Interviewer: Which surface of the target, endoribonuclease YbeY from Nitrosomonas, does this minibinder cover?

Target sequence: MSTNKQSDTSSQCELKLAIQFATDSIGVPNEQLFRKWVEAALNKPAEVVIRIVDIQEGEALNHQFRGKDAATNVLTFVYSDDAPLFGDIVLCAPIISGEAKQQGKELAAHYAHLTVHGILHLQGYDHISREDAAIMESLETKIITNLNYPDPYAILVTE

Starting binder: MDKILEKKEFKKGKRIVFNFEGKNYRLLVPKSGKKRRLRLTDLDTGEILYEIIIDLDKPGSLVEVFKNKGNSAKEIPKEFFEEILKIIQ

The two are predicted to dock like this:
């Protein structure tokens, strides 16, 4: 009798991902791209919400939680520090689009970098000290280039 | 008949599972900040229903509700919000 119980249940990094499109902005990546990026950066079981917002909600959230009058590109909300991780990543589409244009980056590449950045924050990485920043940026570069995007920290020089 | 089914403390927040009017919900509550951004999930469907901002300097006050489904924000039902306030004590 068959005992082919050698199950795939040993695959252990469970992810529950919800994408909330709360913007009319053009060029926002689809859910499959966000899932690909989160999976590339995540190494613990997690439940993650990514909410893509317009400028008004982005300004309100940055004011309420950081005391700033302008929107920022990404805000992270962390609910746990043990696996499974619970966290929210809020991405402000108009800010991200403006930054990509200003920096000469493809829009999808900039979203990928900011998404990976938020996922690393959820997992406890930070960039408060110079040493911690170097570790986090090195990991971001590794993940992003493995996704076939340019190094997000490379300096573009035109002549 | 409202009932807390599970309560787990983390360093950065807490997770509360509760029953309200026959349905099971999960509430994620952060521990830091003047305002708290709560996440409410319907455990029977897995749907995240609300992201709720409350102001701890004004107990019982609702600052904002973000509905994560559809285009419009709707007010959270009053009785449900009152239950949430009791639960996060």
């Amino acid at each position: 009798m068959s005992t082919n119980k050698q199950s795939d249940t040993s695959s252990q990094c469970e992810l529950k991902l919800a994408i909330q499109f709360a913007t009319d902005s053009i060029g926002v990546p689809n859910e499959q791209l966000f899932r690909k990026w989160v999976e590339a950066a995540l190494n613990k079981p997690a439940e993650v919400v990514i909410r893509i917002v317009d400028i008004q909600e982005g300004e309100a959230l940055n004011h309420q939680f950081r005391g700033k009058d302008a929107a920022t590109n990404v805000l992270t909300f962390v609910y746990s520090d043990d696996a499974p991780l619970f966290g929210d990543i809020v991405l402000c589409a108009p800010i991200i689009s403006g930054e990509a244009k200003q920096q000469g980056k493809e829009l999808a590449a900039h979203y990928a970098h900011l998404t990976v950045h938020g996922i690393l924050h959820l997992q406890g990485y930070d960039h408060i000290s110079r040493e911690d920043a170097a570790i986090m940026e090195s990991l971001e570069t590794k993940i992003i280039t493995n996704l076939n995007y340019p190094d997000p920290y490379a300096i573009l020089v035109t002549e | 008949m409202d009932k807390i089914l599970e309560k787990k403390e983390f360093k950065k927040g807490k997770r509360i599972v509760f029953n309200f009017e026959g349905k099971n919900y999960r509430l994620l509550v952060p521990k830091s900040g003047k305002k708290r951004r709560l996440r409410l999930t319907d455990l029977d469907t897995g749907e995240i229903l609300y992201e709720i901002i409350i102001d701890l300097d004004k107990p019982g006050s609702l600052v904002e509700v973000f509905k994560n489904k559809g285009n419009s924000a709707k007010e959270i039902p009053k009785e449900f919000f009152e239950e949430i306030l009791k639960i996060i004590q």

Designer: It covers several strands and the neighboring helical surface. The target's strands offer nonpolar Val49, Phe77, Tyr79 and Phe86 alongside acidic Glu47 and Asp88, while the helical part presents Leu61 and Phe65. The structures here are computed, and every binding effect is a prediction, not a measurement.

Interviewer: The first trial edits binder leucine 28 to phenylalanine, valine 29 to alanine and lysine 67 to proline. Is this a worse binder?

Designer: Yes, it is predicted to bind far worse, so the starting design remains the incumbent. Binder Leu28 rests on target Tyr79 and Phe86, while the other two only graze the target. The variant has no reliable pose, and no single edit can be blamed.

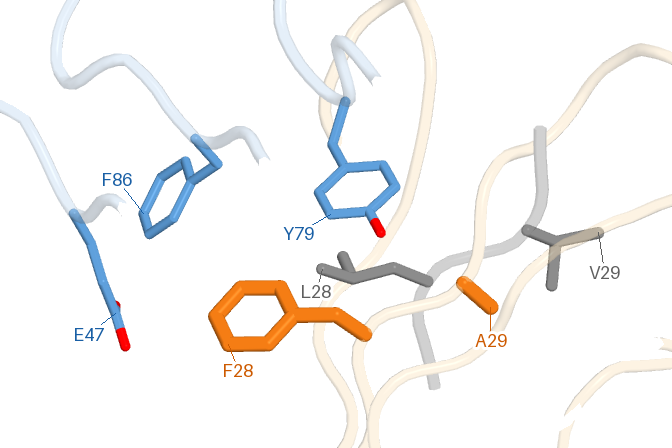
Leucine 28 to phenylalanine and valine 29 to alanine near target Glu47, Tyr79 and Phe86, with old side chains gray, new ones orange and target residues blue. Dashes in these pictures mark polar contacts in a single prediction; the text goes by what most predictions agree on, which may be fewer bonds.

Interviewer: Is a variant with arginine 39 to glutamate, glutamate 51 to isoleucine and phenylalanine 66 to aspartate predicted to bind more strongly?

Designer: No, far more weakly, with its placement uncertain. In the incumbent, Arg39 forms salt bridges with target Glu47 and Asp88, Glu51 hydrogen-bonds to target Gln20, and Phe66 lies against target Glu57 and Leu61. Two new acids facing acidic partners could be repelled, though the edits are not separated.

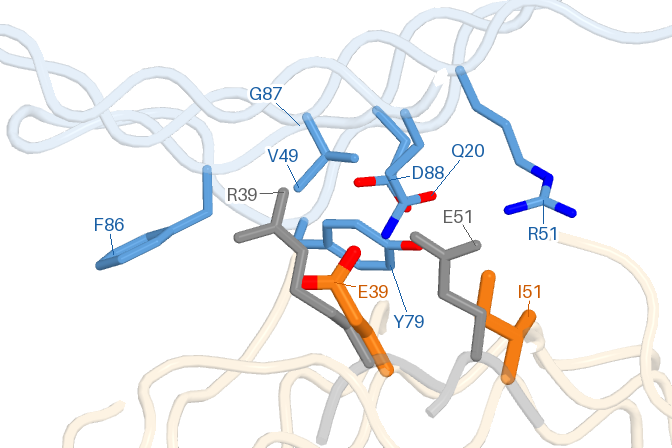
Arginine 39 to glutamate and glutamate 51 to isoleucine, with target Gln20, Val49, Tyr79 and Asp88.

Interviewer: Are arginine 37 to tryptophan, leucine 38 to valine and isoleucine 48 to valine harmful or helpful?

Designer: Helpful, by prediction, and all three carry forward. Binder Trp37 gives up arginine's salt bridge with target Asp88 but hydrogen-bonds to it and to Tyr79, and extends the packing from Phe65 and Phe77 to Leu61 and Val90. Both valines make only faint contact, and binder Glu51 loses its bond to target Gln20. A broad ring plausibly suits this nonpolar patch, but the credit belongs to the set.

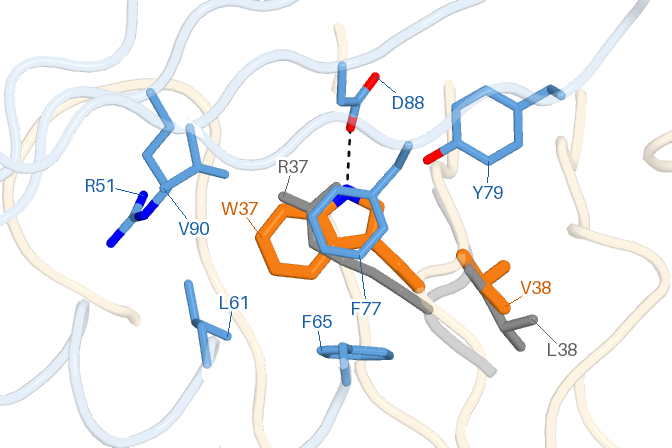
Arginine 37 to tryptophan and leucine 38 to valine, with target Leu61, Phe65, Phe77, Tyr79, Asp88 and Val90.

Interviewer: Tell me whether isoleucine 53 to threonine leaves binding better or worse.

Designer: Much worse in the model. Binder Ile53, on a strand, leans against target Phe65. Threonine is smaller and polar, so it probably covers that ring poorly, though no dependable pose shows this.

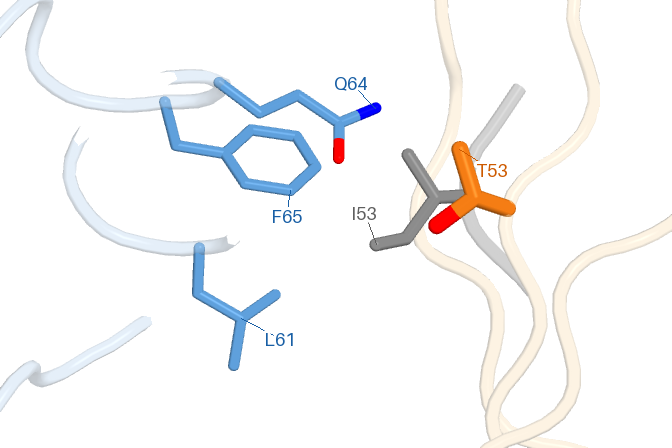
Isoleucine 53 to threonine beside target Leu61, Gln64 and Phe65.

Interviewer: Will serine 32 to glutamate let the binder engage more strongly?

Designer: No, about as strongly, the prediction says, so serine stays. Neither side chain in this binder loop keeps contact with the target, which may explain why the charge matters little.

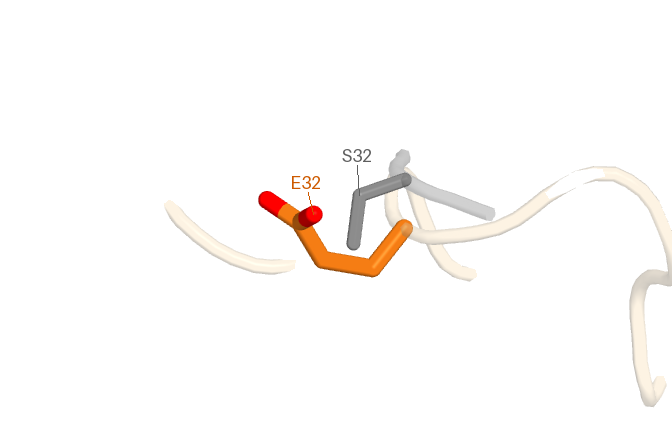
Serine 32 to glutamate, with no target residue close enough to draw.

Interviewer: Is the binder worse than the incumbent after leucine 28 to glutamate?

Designer: Yes, predicted binding is worse, and the pose is unresolved. Binder Leu28 sits against target Tyr79 and Phe86. A carboxylate there would probably have to shed water without a positive partner to compensate.

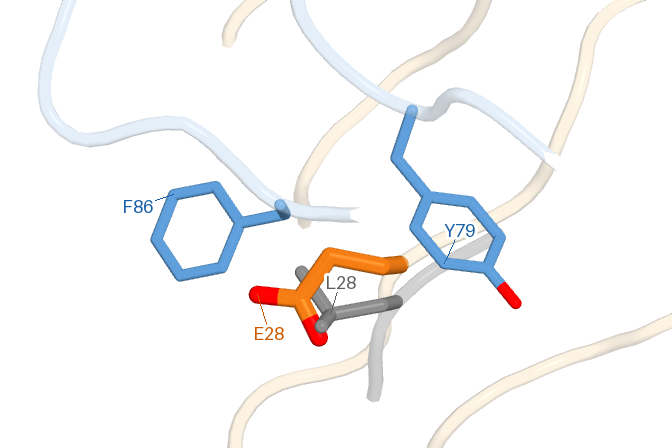
Leucine 28 to glutamate beside target Tyr79 and Phe86.

Interviewer: Do leucine 28 to serine, arginine 36 to lysine and isoleucine 53 to proline strengthen predicted binding?

Designer: No, it appears far weaker, with no trustworthy pose. Binder Arg36 only brushes target Phe65, but Leu28 and Ile53 both cover aromatic rings. Serine offers little nonpolar surface, and proline can disrupt a strand's hydrogen bonding, so either could contribute.

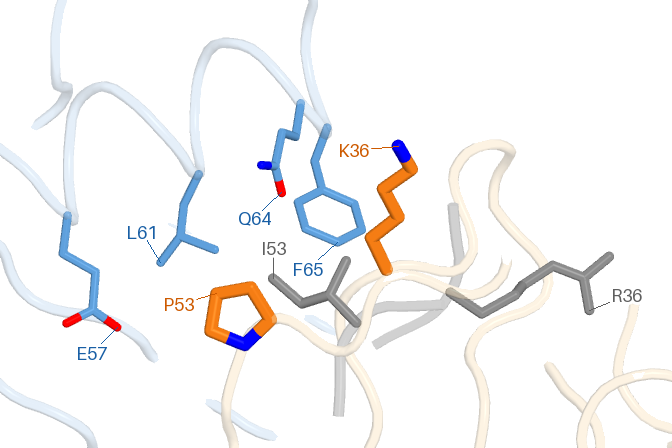
Isoleucine 53 to proline and arginine 36 to lysine near target Leu61, Gln64 and Phe65.

Interviewer: Are lysine 11 to asparagine, lysine 12 to phenylalanine and isoleucine 53 to tryptophan harmful or helpful?

Designer: Harmful, according to the prediction. The pose shifts: Asn11 loses lysine's contacts with target Asp81, Phe12 moves from target Val78 to Arg66 and Phe77, and Trp53 leaves target Phe65. Binder Trp37 also loses target Leu61 and Phe65, and the backbone bond from binder Gly13 to target Tyr79 disappears. New contacts nearby apparently fail to compensate.

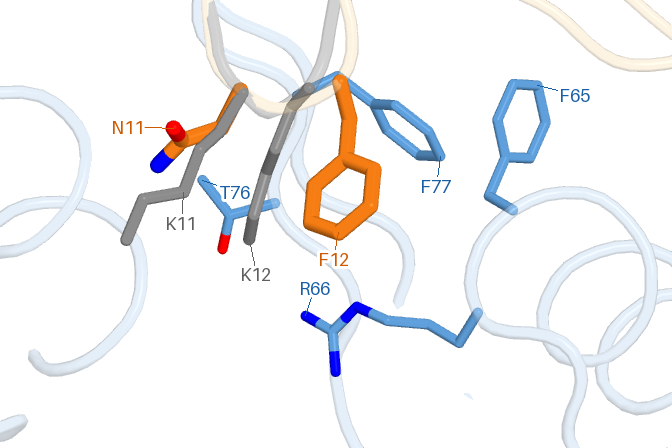
Lysine 12 to phenylalanine and lysine 11 to asparagine near target Phe65, Arg66 and Phe77, with the old binder laid onto the new pose.

Interviewer: Tell me how arginine 26 to phenylalanine, leucine 28 to phenylalanine and phenylalanine 66 to arginine leave binding.

Designer: Far worse, as modelled, without a settled pose. Phenylalanine cannot replace binder Arg26's salt bridge with target Glu47, and Arg66 would bring positive charge near target Arg51, where the incumbent's ring lies. Their effects cannot be separated from that of Phe28.

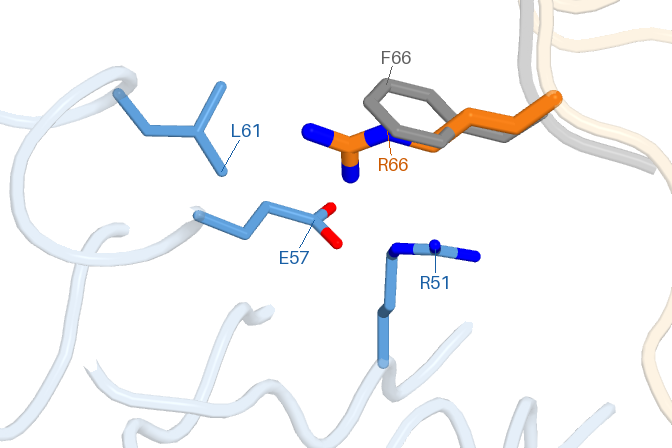
Phenylalanine 66 to arginine near target Arg51, Glu57 and Leu61, with the variant laid onto the earlier design's pose.

Interviewer: Will arginine 26 to lysine let the binder engage more strongly?

Designer: Yes, it is predicted to, and this becomes the incumbent. Both binder side chains form a salt bridge with target Glu47, so the contacts do not explain the gain.

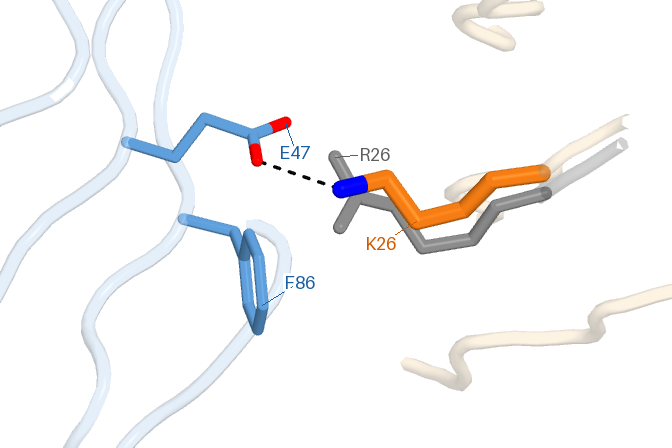
Arginine 26 to lysine beside target Glu47 and Phe86.

Interviewer: Is it a worse binder after valine 63 to leucine?

Designer: Yes, computed binding is worse. Binder Val63 just grazes target Gln64, and leucine makes no lasting contact. That small difference explains little, though valine's greater preference for strands might matter.

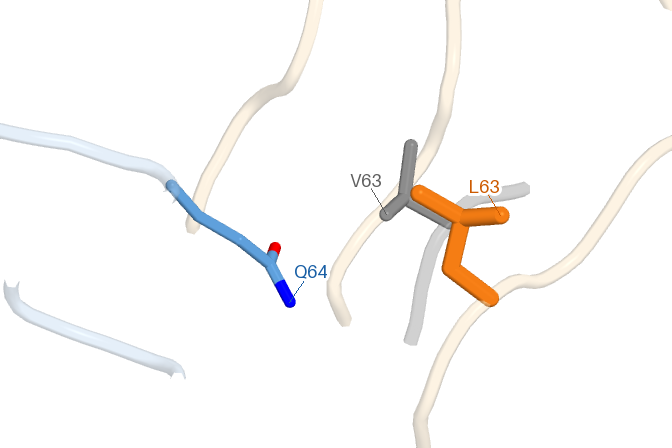
Valine 63 to leucine near target Gln64.

Interviewer: Is the variant combining serine 32 to glutamate, valine 63 to leucine and asparagine 68 to glutamine predicted to bind more strongly?

Designer: No, much more weakly. Binder Glu32 stays clear of the target, while Leu63 and Gln68 only skim it. Binder Arg39 loses a hydrogen bond to the backbone of target Glu47. Leu63 is unfavorable alone, but these small changes hardly explain so large a drop.

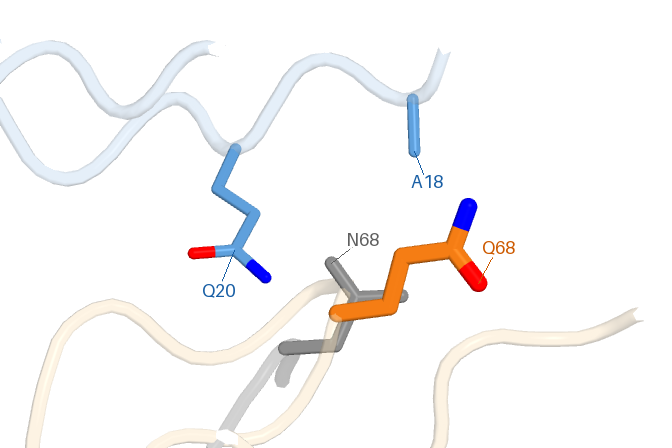
Asparagine 68 to glutamine near target Ala18 and Gln20.

Interviewer: Is phenylalanine 66 to leucine harmful or helpful?

Designer: Very harmful, the model suggests. Binder Phe66 spans target Arg51, Glu57 and Leu61, and the leucine variant cannot be placed reliably. Since leucine is also nonpolar, the ring's size or flat shape probably matters.

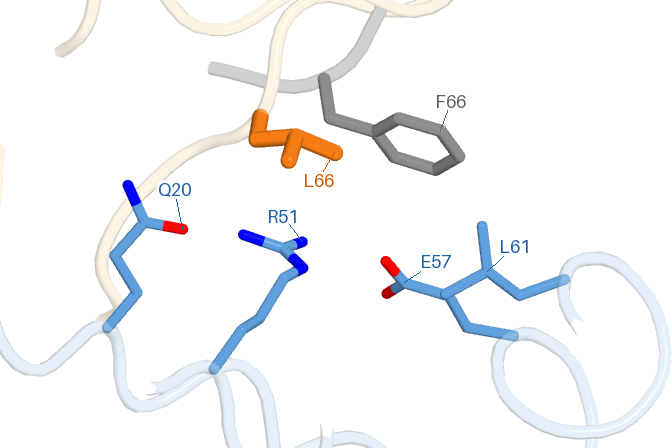
Phenylalanine 66 to leucine among target Arg51, Glu57 and Leu61.

Interviewer: Tell me whether lysine 12 to aspartate, lysine 35 to arginine and arginine 36 to glutamine leave binding better or worse.

Designer: Far worse by prediction, with the pose in doubt. Binder Lys12 lies along target Val78 and Ser80, Lys35 meets target Gln64 and Phe65, and Arg36 makes little contact. Asp12 could be repelled by nearby target Asp81, but that edit is not isolated.

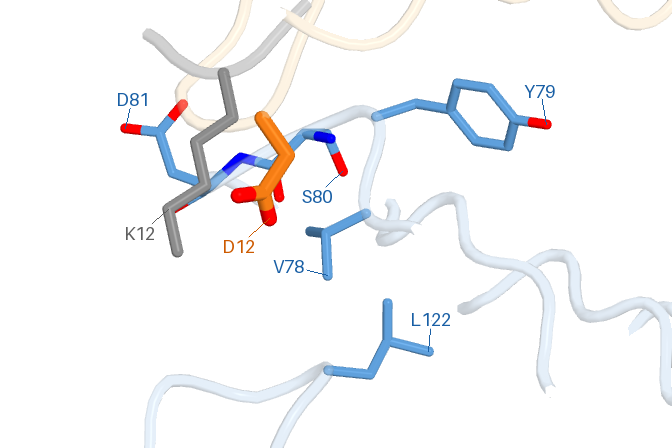
Lysine 12 to aspartate near target Val78, Ser80 and Asp81, with the variant laid onto the earlier design's pose.

Interviewer: Will glutamate 51 to phenylalanine let the binder engage more strongly?

Designer: Yes, far more strongly in the prediction, making it the new incumbent. Binder Glu51 sits close to a like charge, target Asp88, whereas phenylalanine packs against target Val49, Arg51 and Asp88. Replacing repulsion with packing is the likely benefit. Binder Lys12 also gains a salt bridge to target Asp81, and binder Lys67 a backbone hydrogen bond to target Arg51. Against that, binder Lys11 loses target Asp81, Trp37 loses one bond to target Tyr79, and Lys26 nears positive target Lys16.

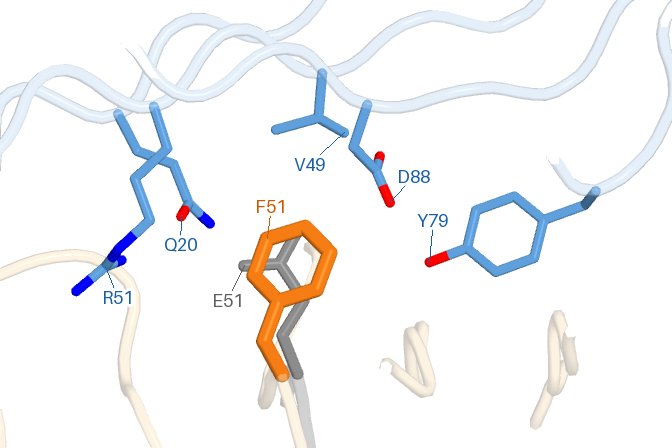
Glutamate 51 to phenylalanine among target Val49, Arg51 and Asp88.

Interviewer: Is it a worse binder after lysine 26 to arginine, leucine 28 to phenylalanine and lysine 67 to proline?

Designer: No, predicted binding is about the same, so the incumbent stays. Binder Arg26 keeps the bridge to target Glu47, Phe28 covers target Tyr79 and Phe86, and Pro67 keeps the backbone bond to target Arg51. Phe28 and Pro67 are tolerated here, so the first trial's drop may reflect Ala29 or the different starting point.

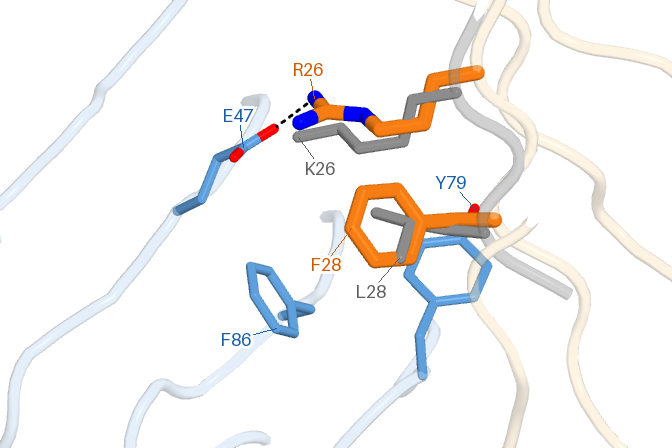
Leucine 28 to phenylalanine and lysine 26 to arginine beside target Glu47, Tyr79 and Phe86.

Interviewer: Is the arginine 39 to tyrosine variant predicted to bind more strongly?

Designer: No, far more weakly, and no convincing pose emerges. Binder Arg39 bridges target Glu47 and Asp88, hydrogen-bonds to the Gly87 backbone, and lies against Val49 and Tyr79. Tyrosine might supply packing but, like glutamate earlier, lacks the positive charge this site seems to need.

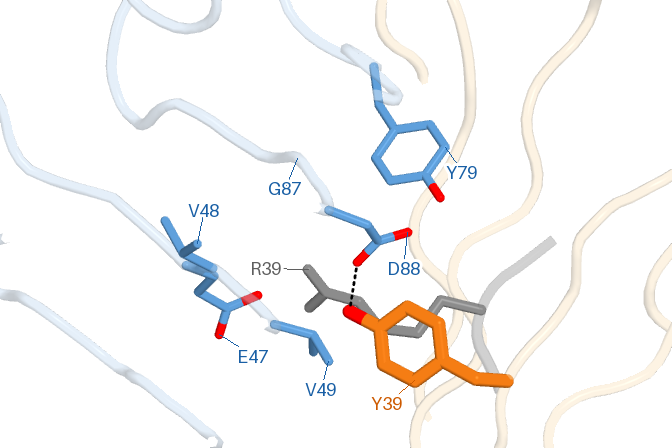
Arginine 39 to tyrosine among target Glu47, Val49, Tyr79, Gly87 and Asp88.

Interviewer: Which design comes out best overall?

Designer: The one carrying arginine 26 to lysine, arginine 37 to tryptophan, leucine 38 to valine, isoleucine 48 to valine and glutamate 51 to phenylalanine. It is predicted to bind far better than the start, with a confidently modelled interface.

Final binder: MDKILEKKEFKKGKRIVFNFEGKNYKLLVPKSGKKRWVRLTDLDTGEVLYFIIIDLDKPGSLVEVFKNKGNSAKEIPKEFFEEILKIIQ

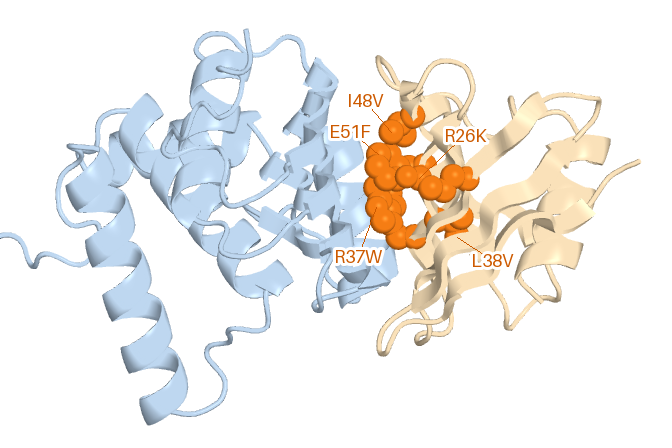
The whole final complex, with the target pale blue, the binder pale orange and side chains that differ from the start as orange spheres.

Interviewer: What does this target want from a binder?

Designer: The predictions favor positive charge facing its acids: arginine at binder position 39 for target Glu47 and Asp88, and lysine at 26 for Glu47. They favor aromatic rings at binder positions 51, over target Val49 and Arg51, and 66, against target Glu57 and Leu61. Tryptophan at 37 appears to suit target Leu61, Phe65 and Phe77, although its benefit is never isolated. Binder position 28 seems to need a nonpolar side chain for target Tyr79 and Phe86, as does 53 for target Phe65, where isoleucine fares best.

The predictions argue against an acid near target Asp88, polar replacements at binder 28 or 53, losing the charge at 39 or the ring at 66, and even the modest swap to leucine at 63.